Substitutions in a nanobody directed at an ArnR1-like protein

The target is an ArnR1-like winged helix-turn-helix domain-containing protein from Parvarchaeum.

Target sequence: MGFADSKKSINKLFLRDKPFLLLRTINESTQPVYATLLSKKIDCSYAYIVKLIKIMNKMDLIDFEVRDRKKIINLTQKGKKIFKILYELEH

Starting nanobody binder, numbered sequentially along the chain: QVQLVESGGGLVQPGGRLRLSCAASGFPFAFFNNQWYRQSPGTERELVAAITGFGEDTDYGDSVKGRFTISRDNAKTTVYLEMNSLKPEDTATYYCSAALISREYWGRGTQVTVSS

Structure prediction before any mutation:
Amino acid sequence: MGFADSKKSINKLFLRDKPFLLLRTINESTQPVYATLLSKKIDCSYAYIVKLIKIMNKMDLIDFEVRDRKKIINLTQKGKKIFKILYELEH
Amino acid sequence: QVQLVESGGGLVQPGGRLRLSCAASGFPFAFFNNQWYRQSPGTERELVAAITGFGEDTDYGDSVKGRFTISRDNAKTTVYLEMNSLKPEDTATYYCSAALISREYWGRGTQVTVSS
């Protein structure tokens, strides 16, 4: 049902849930969300978080609000809708 | 309605090549990770290749590394498996899957037979 028993054969697949976790973290946060917060909460490299953010922004799933020279990350309406769909699929 | 439909299987001689396709619909394709599995009668299902939805990071089972290539096309919502240097041992039903965290969808499979 899942992957092969040996995790050494499929090392990169541990990243597969990170996009969903990123959307969830933004959706559930009660404080401003920066890329550094996402890196800490999702337990992956800052470089990978920046990669995901760029992809999601290009897909219009997140946008940015500039505050004190830092970018706050928010879900767009499309991002909220996609997150709801993904959440319900996992339900 | 979720669908994964594999195609491109068939009969090929050893040393030959095939390209499998898996057309996906009915779910947010970009967020799902894709895998190809294969199974011969009397054996357990074997992971052949995997690709993440974002980043398109790939990995392969040891028996196919260097010979098979997985890829995906978001615009066509399709996953591919390029199979080169085919061997009789590659004979199996090949299944496409799409997975998020716990949610996993499967195709019906396509037969690949490598025989002289």
């Amino acid at each position: 049902m899942g992957f092969a028993d040996s995790k050494k054969s499929i090392n990169k697949l541990f990243l597969r849930d990170k996009p969903f976790l990123l959307l969830r973290t933004i959706n559930e946060s009660t404080q401003p969300v920066y890329a550094t917060l996402l890196s800490k909460k999702i337990d992956c490299s800052y470089a990978y978080i920046v990669k995901l953010i760029k992809i999601m922004n290009k897909m219009d799933l997140i946008d940015f609000e500039v505050r004190d020279r830092k970018k706050i990350i928010n879900l767009t309406q499309k991002g909220k809708k996609i997150f709801k769909i993904l959440y319900e699929l996992e339900h | 309605q979720v669908q994964l439909v594999e195609s491109g299987g068939g009969l090929v001689q050893p040393g030959g090549r095939l390209r499998l396709s898996c057309a996906a619909s009915g779910f947010p394709f970009a967020f799902f990770n894709n895998q190809w599995y294969r199974q011969s009668p009397g054996t357990e299902r074997e992971l052949v290749a995997a690709i993440t939805g974002f980043g398109e990071d790939t990995d392969y089972g040891d028996s196919v590394k260097g010979r098979f290539t997985i890829s995906r096309d978001n615009a066509k919502t399709t996953v591919y498996l390029e199979m080169n240097s085919l061997k009789p041992e590659d004979t199996a039903t090949y299944y496409c899957s799409a997975a998020l965290i716990s949610r996993e969808y499967w195709g019906r499979g396509t037969q690949v037979t490598v025989s002289s």

All structures and outcomes described here are computed predictions, and none has been checked by experiment.

(1) The binder substitutions Gly55Glu + Asp59Glu leave predicted binding essentially unchanged from the starting design. In CDR2, Gly55 only grazes target Lys51, whereas Glu55 lies against target Arg16 and hydrogen-bonds to Tyr48. Position 59 trades faint contact with target Ser9 and Lys12 for packing against Phe14. The binder shifts without net benefit, and neither substitution is kept.

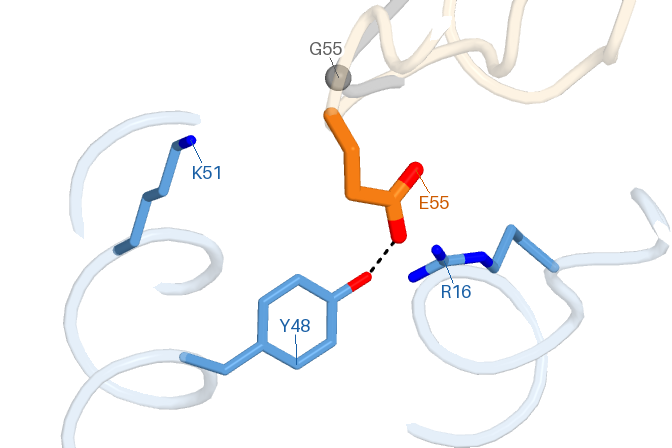
Gly55Glu is shown with the old side chain in gray, the new one in orange, and target Arg16, Tyr48 and Lys51 in blue. These views use one predicted model apiece and draw its polar contacts as dashes; some don't hold up in repeat predictions, and the text doesn't count them.

(2) With Gly55Asp + Tyr105Ile, predicted affinity is again about the same. In a shifted pose, Asp55 forms a salt bridge with target Arg16 and meets Tyr48 and Lys51, while binder position 105 loses its marginal contact with target Leu89. A new charge pair evidently need not improve a design, and the variant is set aside.

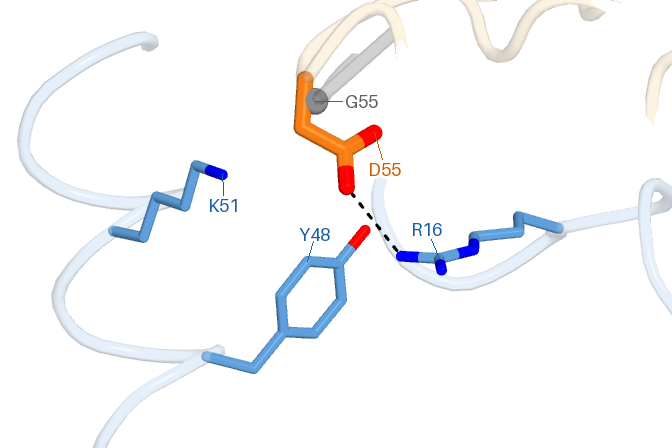
Gly55Asp is shown with target Arg16, Tyr48 and Lys51.

(3) Asp57Asn has a negative predicted effect and is discarded. Binder Asp57 rests against target Lys12, but the variant cannot be placed reliably on the target. Because asparagine preserves size while removing charge, the result suggests that an acid suits this lysine-bearing surface.

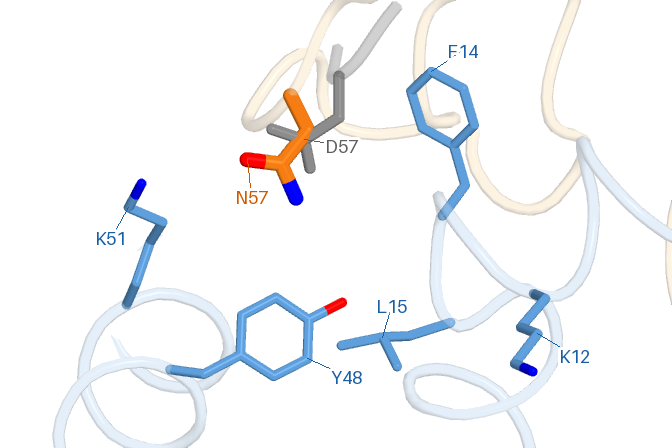
Asp57Asn is shown with target Lys12, Phe14, Leu15, Tyr48 and Lys51.

(4) Ala50Leu + Leu100Asp greatly reduces predicted binding, so the starting design stands. Binder Ala50 ordinarily contacts target Leu13, and binder Leu100 contacts target Leu86 and Glu90. The variant has no dependable pose. Crowding at position 50 or an acid beside target Glu90 could each be responsible.

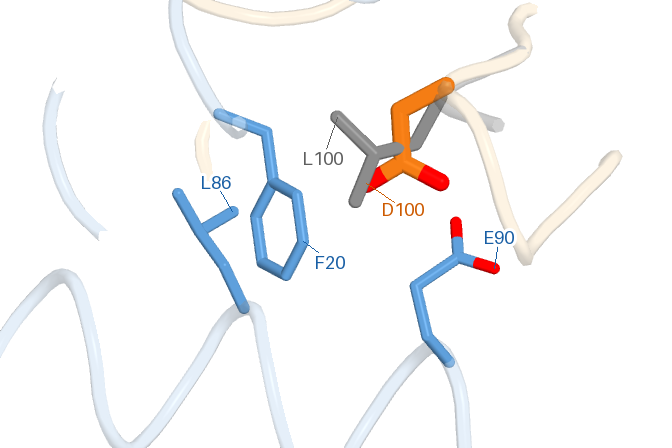
Leu100Asp is overlaid on the earlier design's pose, with target Phe20, Leu86 and Glu90.

(5) The predicted effect of Gly55Asn is roughly neutral, and it is not retained. The binder moves, but Asn55 only brushes target Tyr48 and Lys51, adding little to glycine's faint contact.

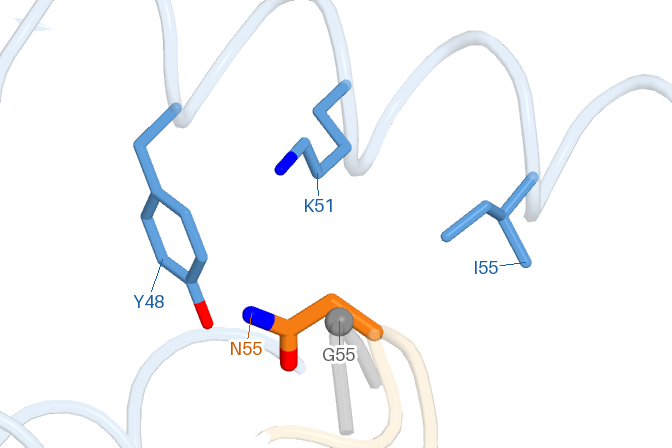
Gly55Asn is shown with target Tyr48, Lys51 and Ile55.

(6) Ile101Val + Arg103Thr improves predicted binding, giving the best design so far. In CDR3, Val101 preserves the packing against target Asp17, Phe20 and Glu90, and the backbone hydrogen bond to Glu90. Thr103 keeps the bonds to target Leu89 and Glu90 and adds another to Glu90. Elsewhere, binder Asp57 gains a salt bridge with target Lys51, while binder Phe31 leaves target Met56. The added polar contacts may help, but neither substitution can be credited alone.

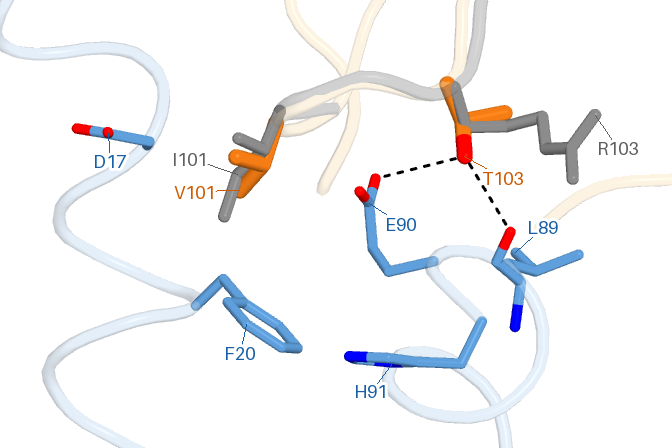
Ile101Val + Arg103Thr is shown with target Asp17, Phe20, Leu89, Glu90 and His91.

(7) For Phe32Trp + Asn33Pro, predicted affinity is far below that of the best design so far, and the pair is dropped. In CDR1, Phe32 contacts target Leu89 and Asn33 hydrogen-bonds to the backbone of target Arg16; no credible complex emerges once they are replaced. Proline cannot donate that bond, and tryptophan may be too bulky.

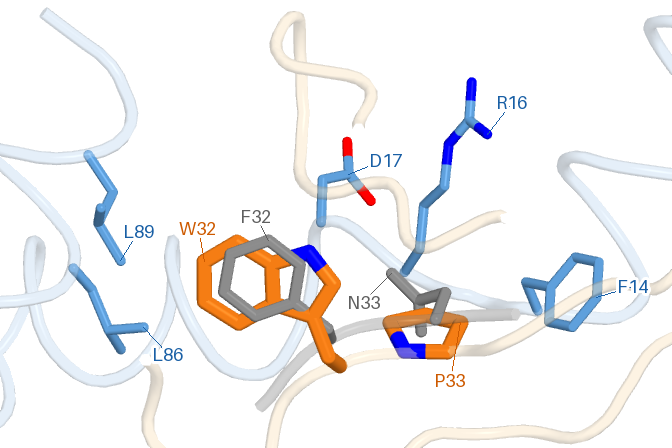
Phe32Trp + Asn33Pro is shown with target Phe14, Arg16, Asp17, Leu86 and Leu89.

(8) Ala30Lys + Phe54Tyr has a strongly negative predicted effect and is rejected. Binder Ala30 lies just within reach of target Met59, while binder Phe54 occupies a hydrophobic patch of target Pro19, Leu52, Ile55, Met56 and Met59. The variant's placement is uncertain, but a hydroxyl in this patch, or a charge beside it, could be costly to desolvate.

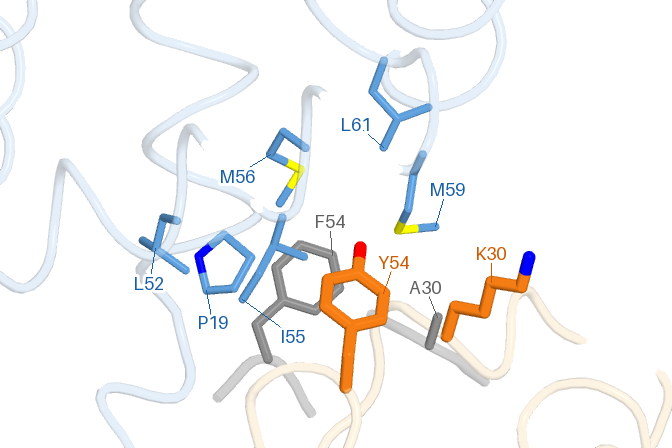
Ala30Lys + Phe54Tyr is shown with target Pro19, Leu52, Ile55, Met56, Met59 and Leu61.

(9) Ala30Val + Phe32Met lowers predicted affinity sharply and is not kept. Val30 now packs against target Met59, but Met32 loses the ring's contact with target Leu89. The pose shifts, and the binder loses the Asp57 salt bridge and the backbone bonds from Val101 and Ser102 to target Glu90. Phe32 may help position the binder, although its contribution is not isolated.

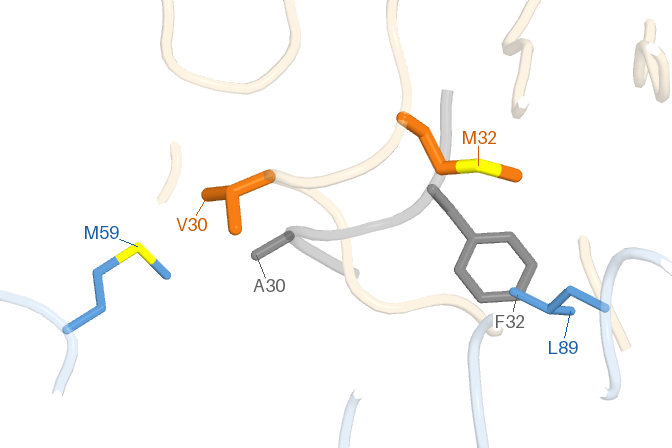
Ala30Val + Phe32Met is shown with target Met59 and Leu89.

(10) With Phe31Val + Thr58Trp, predicted binding is greatly reduced, and the variant is discarded. Binder Phe31 sits among target Leu23, Leu61, Ile82 and Leu86, whereas binder Thr58 hardly reaches target Lys12. No reliable pose remains. Valine is plausibly too short for this hydrophobic site, though the large tryptophan may also interfere.

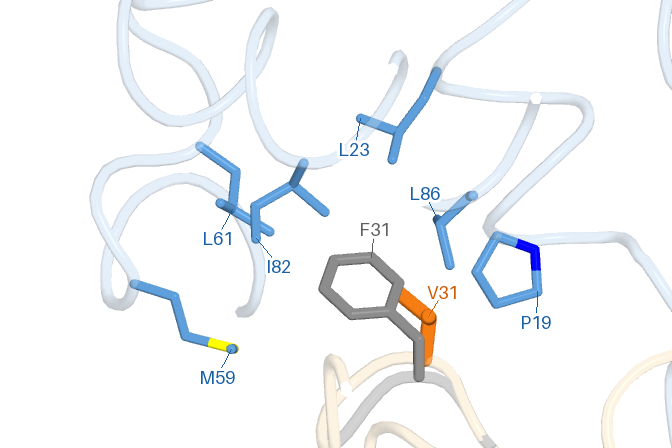
Phe31Val is shown with target Pro19, Leu23, Met59, Leu61, Ile82 and Leu86.

(11) Leu100Val + Thr103Pro gives much lower predicted affinity and is also dropped. The complex cannot be modelled with confidence. Valine may fall short of leucine's contacts with target Leu86 and Glu90, while proline lacks both the backbone NH and the hydroxyl with which Thr103 can bond to target Leu89 and Glu90.

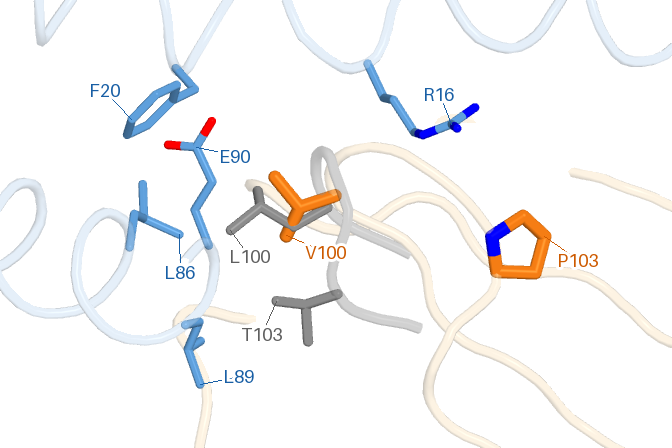
Leu100Val + Thr103Pro is shown with target Arg16, Phe20, Leu86, Leu89 and Glu90.

(12) Pro28Ser has a large negative predicted effect, so proline stays. Its ring lies against target Ile85, Leu86 and Leu89, and the serine variant finds no convincing pose. A polar, more flexible residue probably sacrifices nonpolar packing, CDR1 rigidity or both.

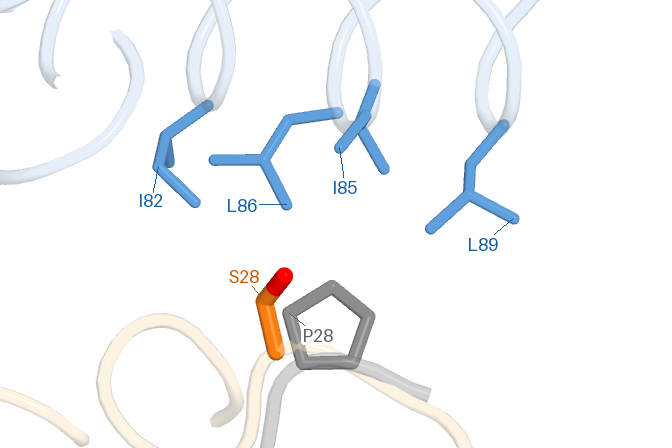
Pro28Ser is shown with target Ile82, Ile85, Leu86 and Leu89.

(13) Gly55Val + Asp57Glu yields higher predicted affinity and becomes the best design so far. Where Gly55 offers a backbone hydrogen bond to target Lys51, Val55 packs against target Tyr48, Lys51 and Leu52. Glu57 keeps the negative charge but loses the salt bridge, only skimming target Lys12 and Leu15. Binder Phe31 and Phe54 also gain contacts with target Met56 and Leu61, respectively. Added nonpolar packing is a plausible explanation, although the substitutions are not tested separately.

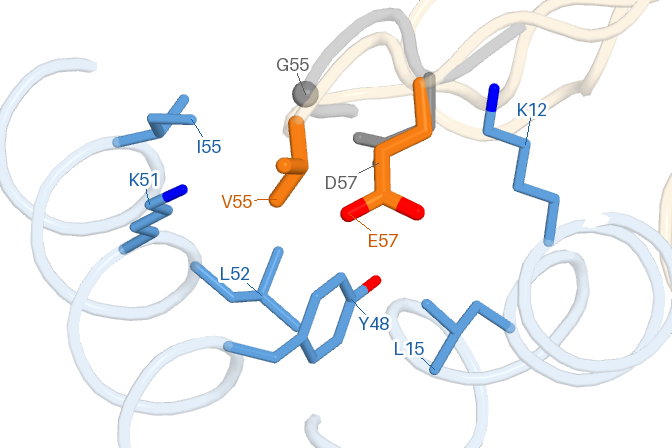
Gly55Val + Asp57Glu is shown with target Lys12, Leu15, Tyr48, Lys51, Leu52 and Ile55.

(14) The predicted effect of Phe54Leu is positive, and it is carried forward. Leucine covers the same hydrophobic patch except for target Leu61. Binder Glu57 now pairs with target Lys51, binder Leu100 reaches target Phe20, and binder Phe31 exchanges target Pro19 and Met56 for Met59. The smaller side chain may let the surrounding interface settle more favorably.

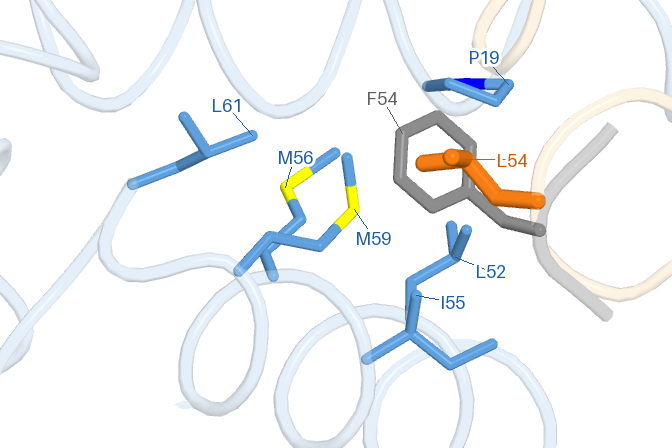
Phe54Leu is shown with target Pro19, Leu52, Ile55, Met56, Met59 and Leu61.

(15) Ala99Leu + Leu100Gln reduces predicted binding severely and is rejected. Position 99 loses its slight contact with target Arg16, and Gln100 still meets target Phe20 and Leu86 but no longer Glu90. As the binder shifts, its Asn33 stops packing against target Arg16 and its Val101 loses the backbone bond to target Glu90. An amide may suit this nonpolar surface poorly, or Leu99 may distort the loop.

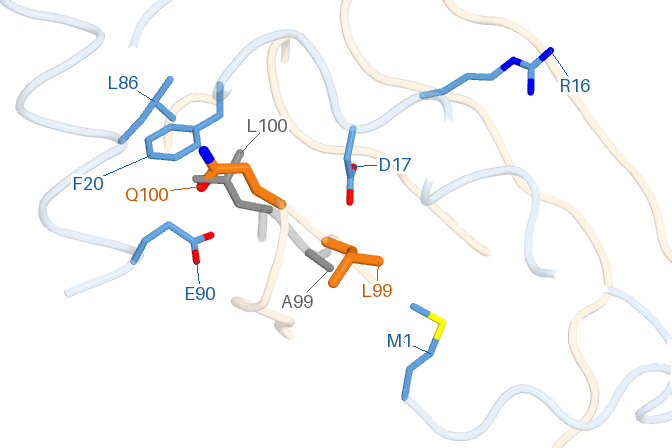
Ala99Leu + Leu100Gln is shown with target Arg16, Asp17, Phe20, Leu86 and Glu90.

(16) With Gly53Ala + Thr103Arg, predicted binding is improved, and both substitutions are kept. Ala53, like glycine, scarcely contacts target Pro19. The restored Arg103 maintains bonds to target Leu89 and Glu90, replacing threonine's extra hydrogen bond with packing against Glu90. Binder Phe31 loses contact with target Leu23. These changes do not clearly explain the gain, but they suggest that threonine's extra bond is dispensable.

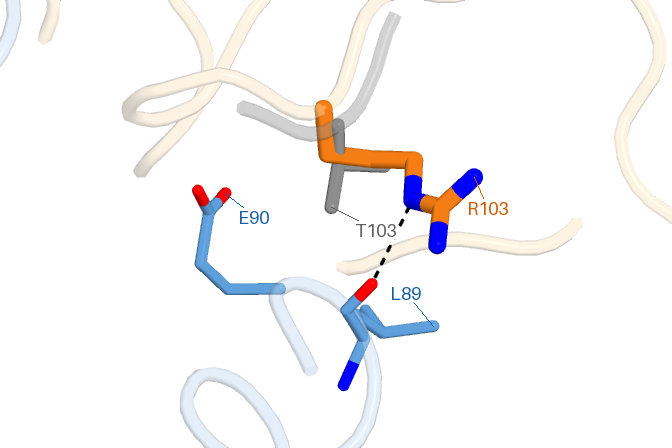
Thr103Arg is shown with target Leu89 and Glu90.

(17) Pro28Gly makes predicted affinity far lower and is not adopted. Proline's packing against target Leu86 and Leu89 dwindles to a faint contact with Leu86. Binder Phe27 gains contacts with target Ile82 and Ile85, but other interactions disappear, including the hydrogen bond from binder Thr52 to target Tyr48. As with serine, losing the rigid nonpolar ring is the likely cause.

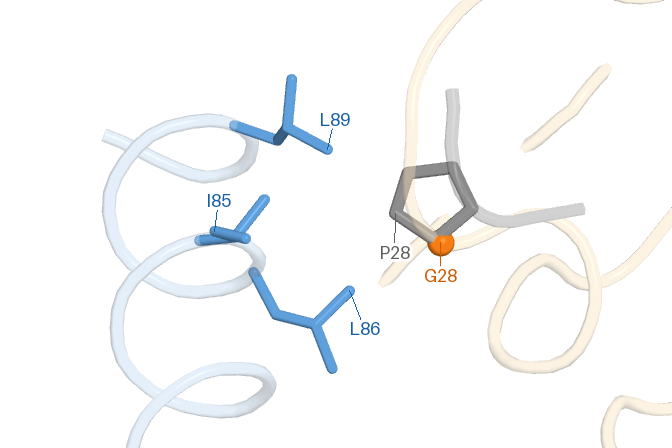
Pro28Gly is shown with target Ile85, Leu86 and Leu89.

The best design overall is variant 16, which differs from the start by Gly53Ala + Phe54Leu + Gly55Val + Asp57Glu + Ile101Val. Its predicted binding is greatly improved, and its interface is modelled with confidence.

Final sequence: QVQLVESGGGLVQPGGRLRLSCAASGFPFAFFNNQWYRQSPGTERELVAAITALVEETDYGDSVKGRFTISRDNAKTTVYLEMNSLKPEDTATYYCSAALVSREYWGRGTQVTVSS

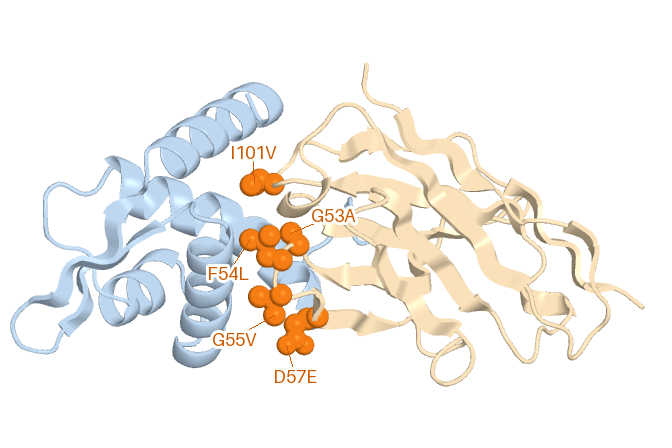
The final complex is shown with the target in pale blue, the binder in pale orange, and side chains that differ from the start as orange spheres.

Against this target, the predictions favor nonpolar side chains of well-matched size on the helical surface. Binder Pro28, Phe31, Phe32 and Leu100 cover the region around target Ile82, Leu86, Leu89 and Phe20, although only proline is tested alone. At binder position 54, leucine is preferred to phenylalanine for the patch around target Leu52 and Met56, and the neighboring binder Val55 extends the packing to target Tyr48.

Around this core, the predictions favor an acid at binder position 57, facing target Lys12 and Lys51. The favored designs also keep hydrogen bonds from binder Asn33 to target Arg16 and from the backbone of binder residues 101 to 103 to target Glu90, with either arginine or threonine at 103. The clearest things to avoid are replacing Pro28 with a small, flexible residue and neutralizing position 57. Paired substitutions also argue, less directly, against proline at 33 or 103, polar groups at 54 or 100, and replacing Phe31 or Phe32.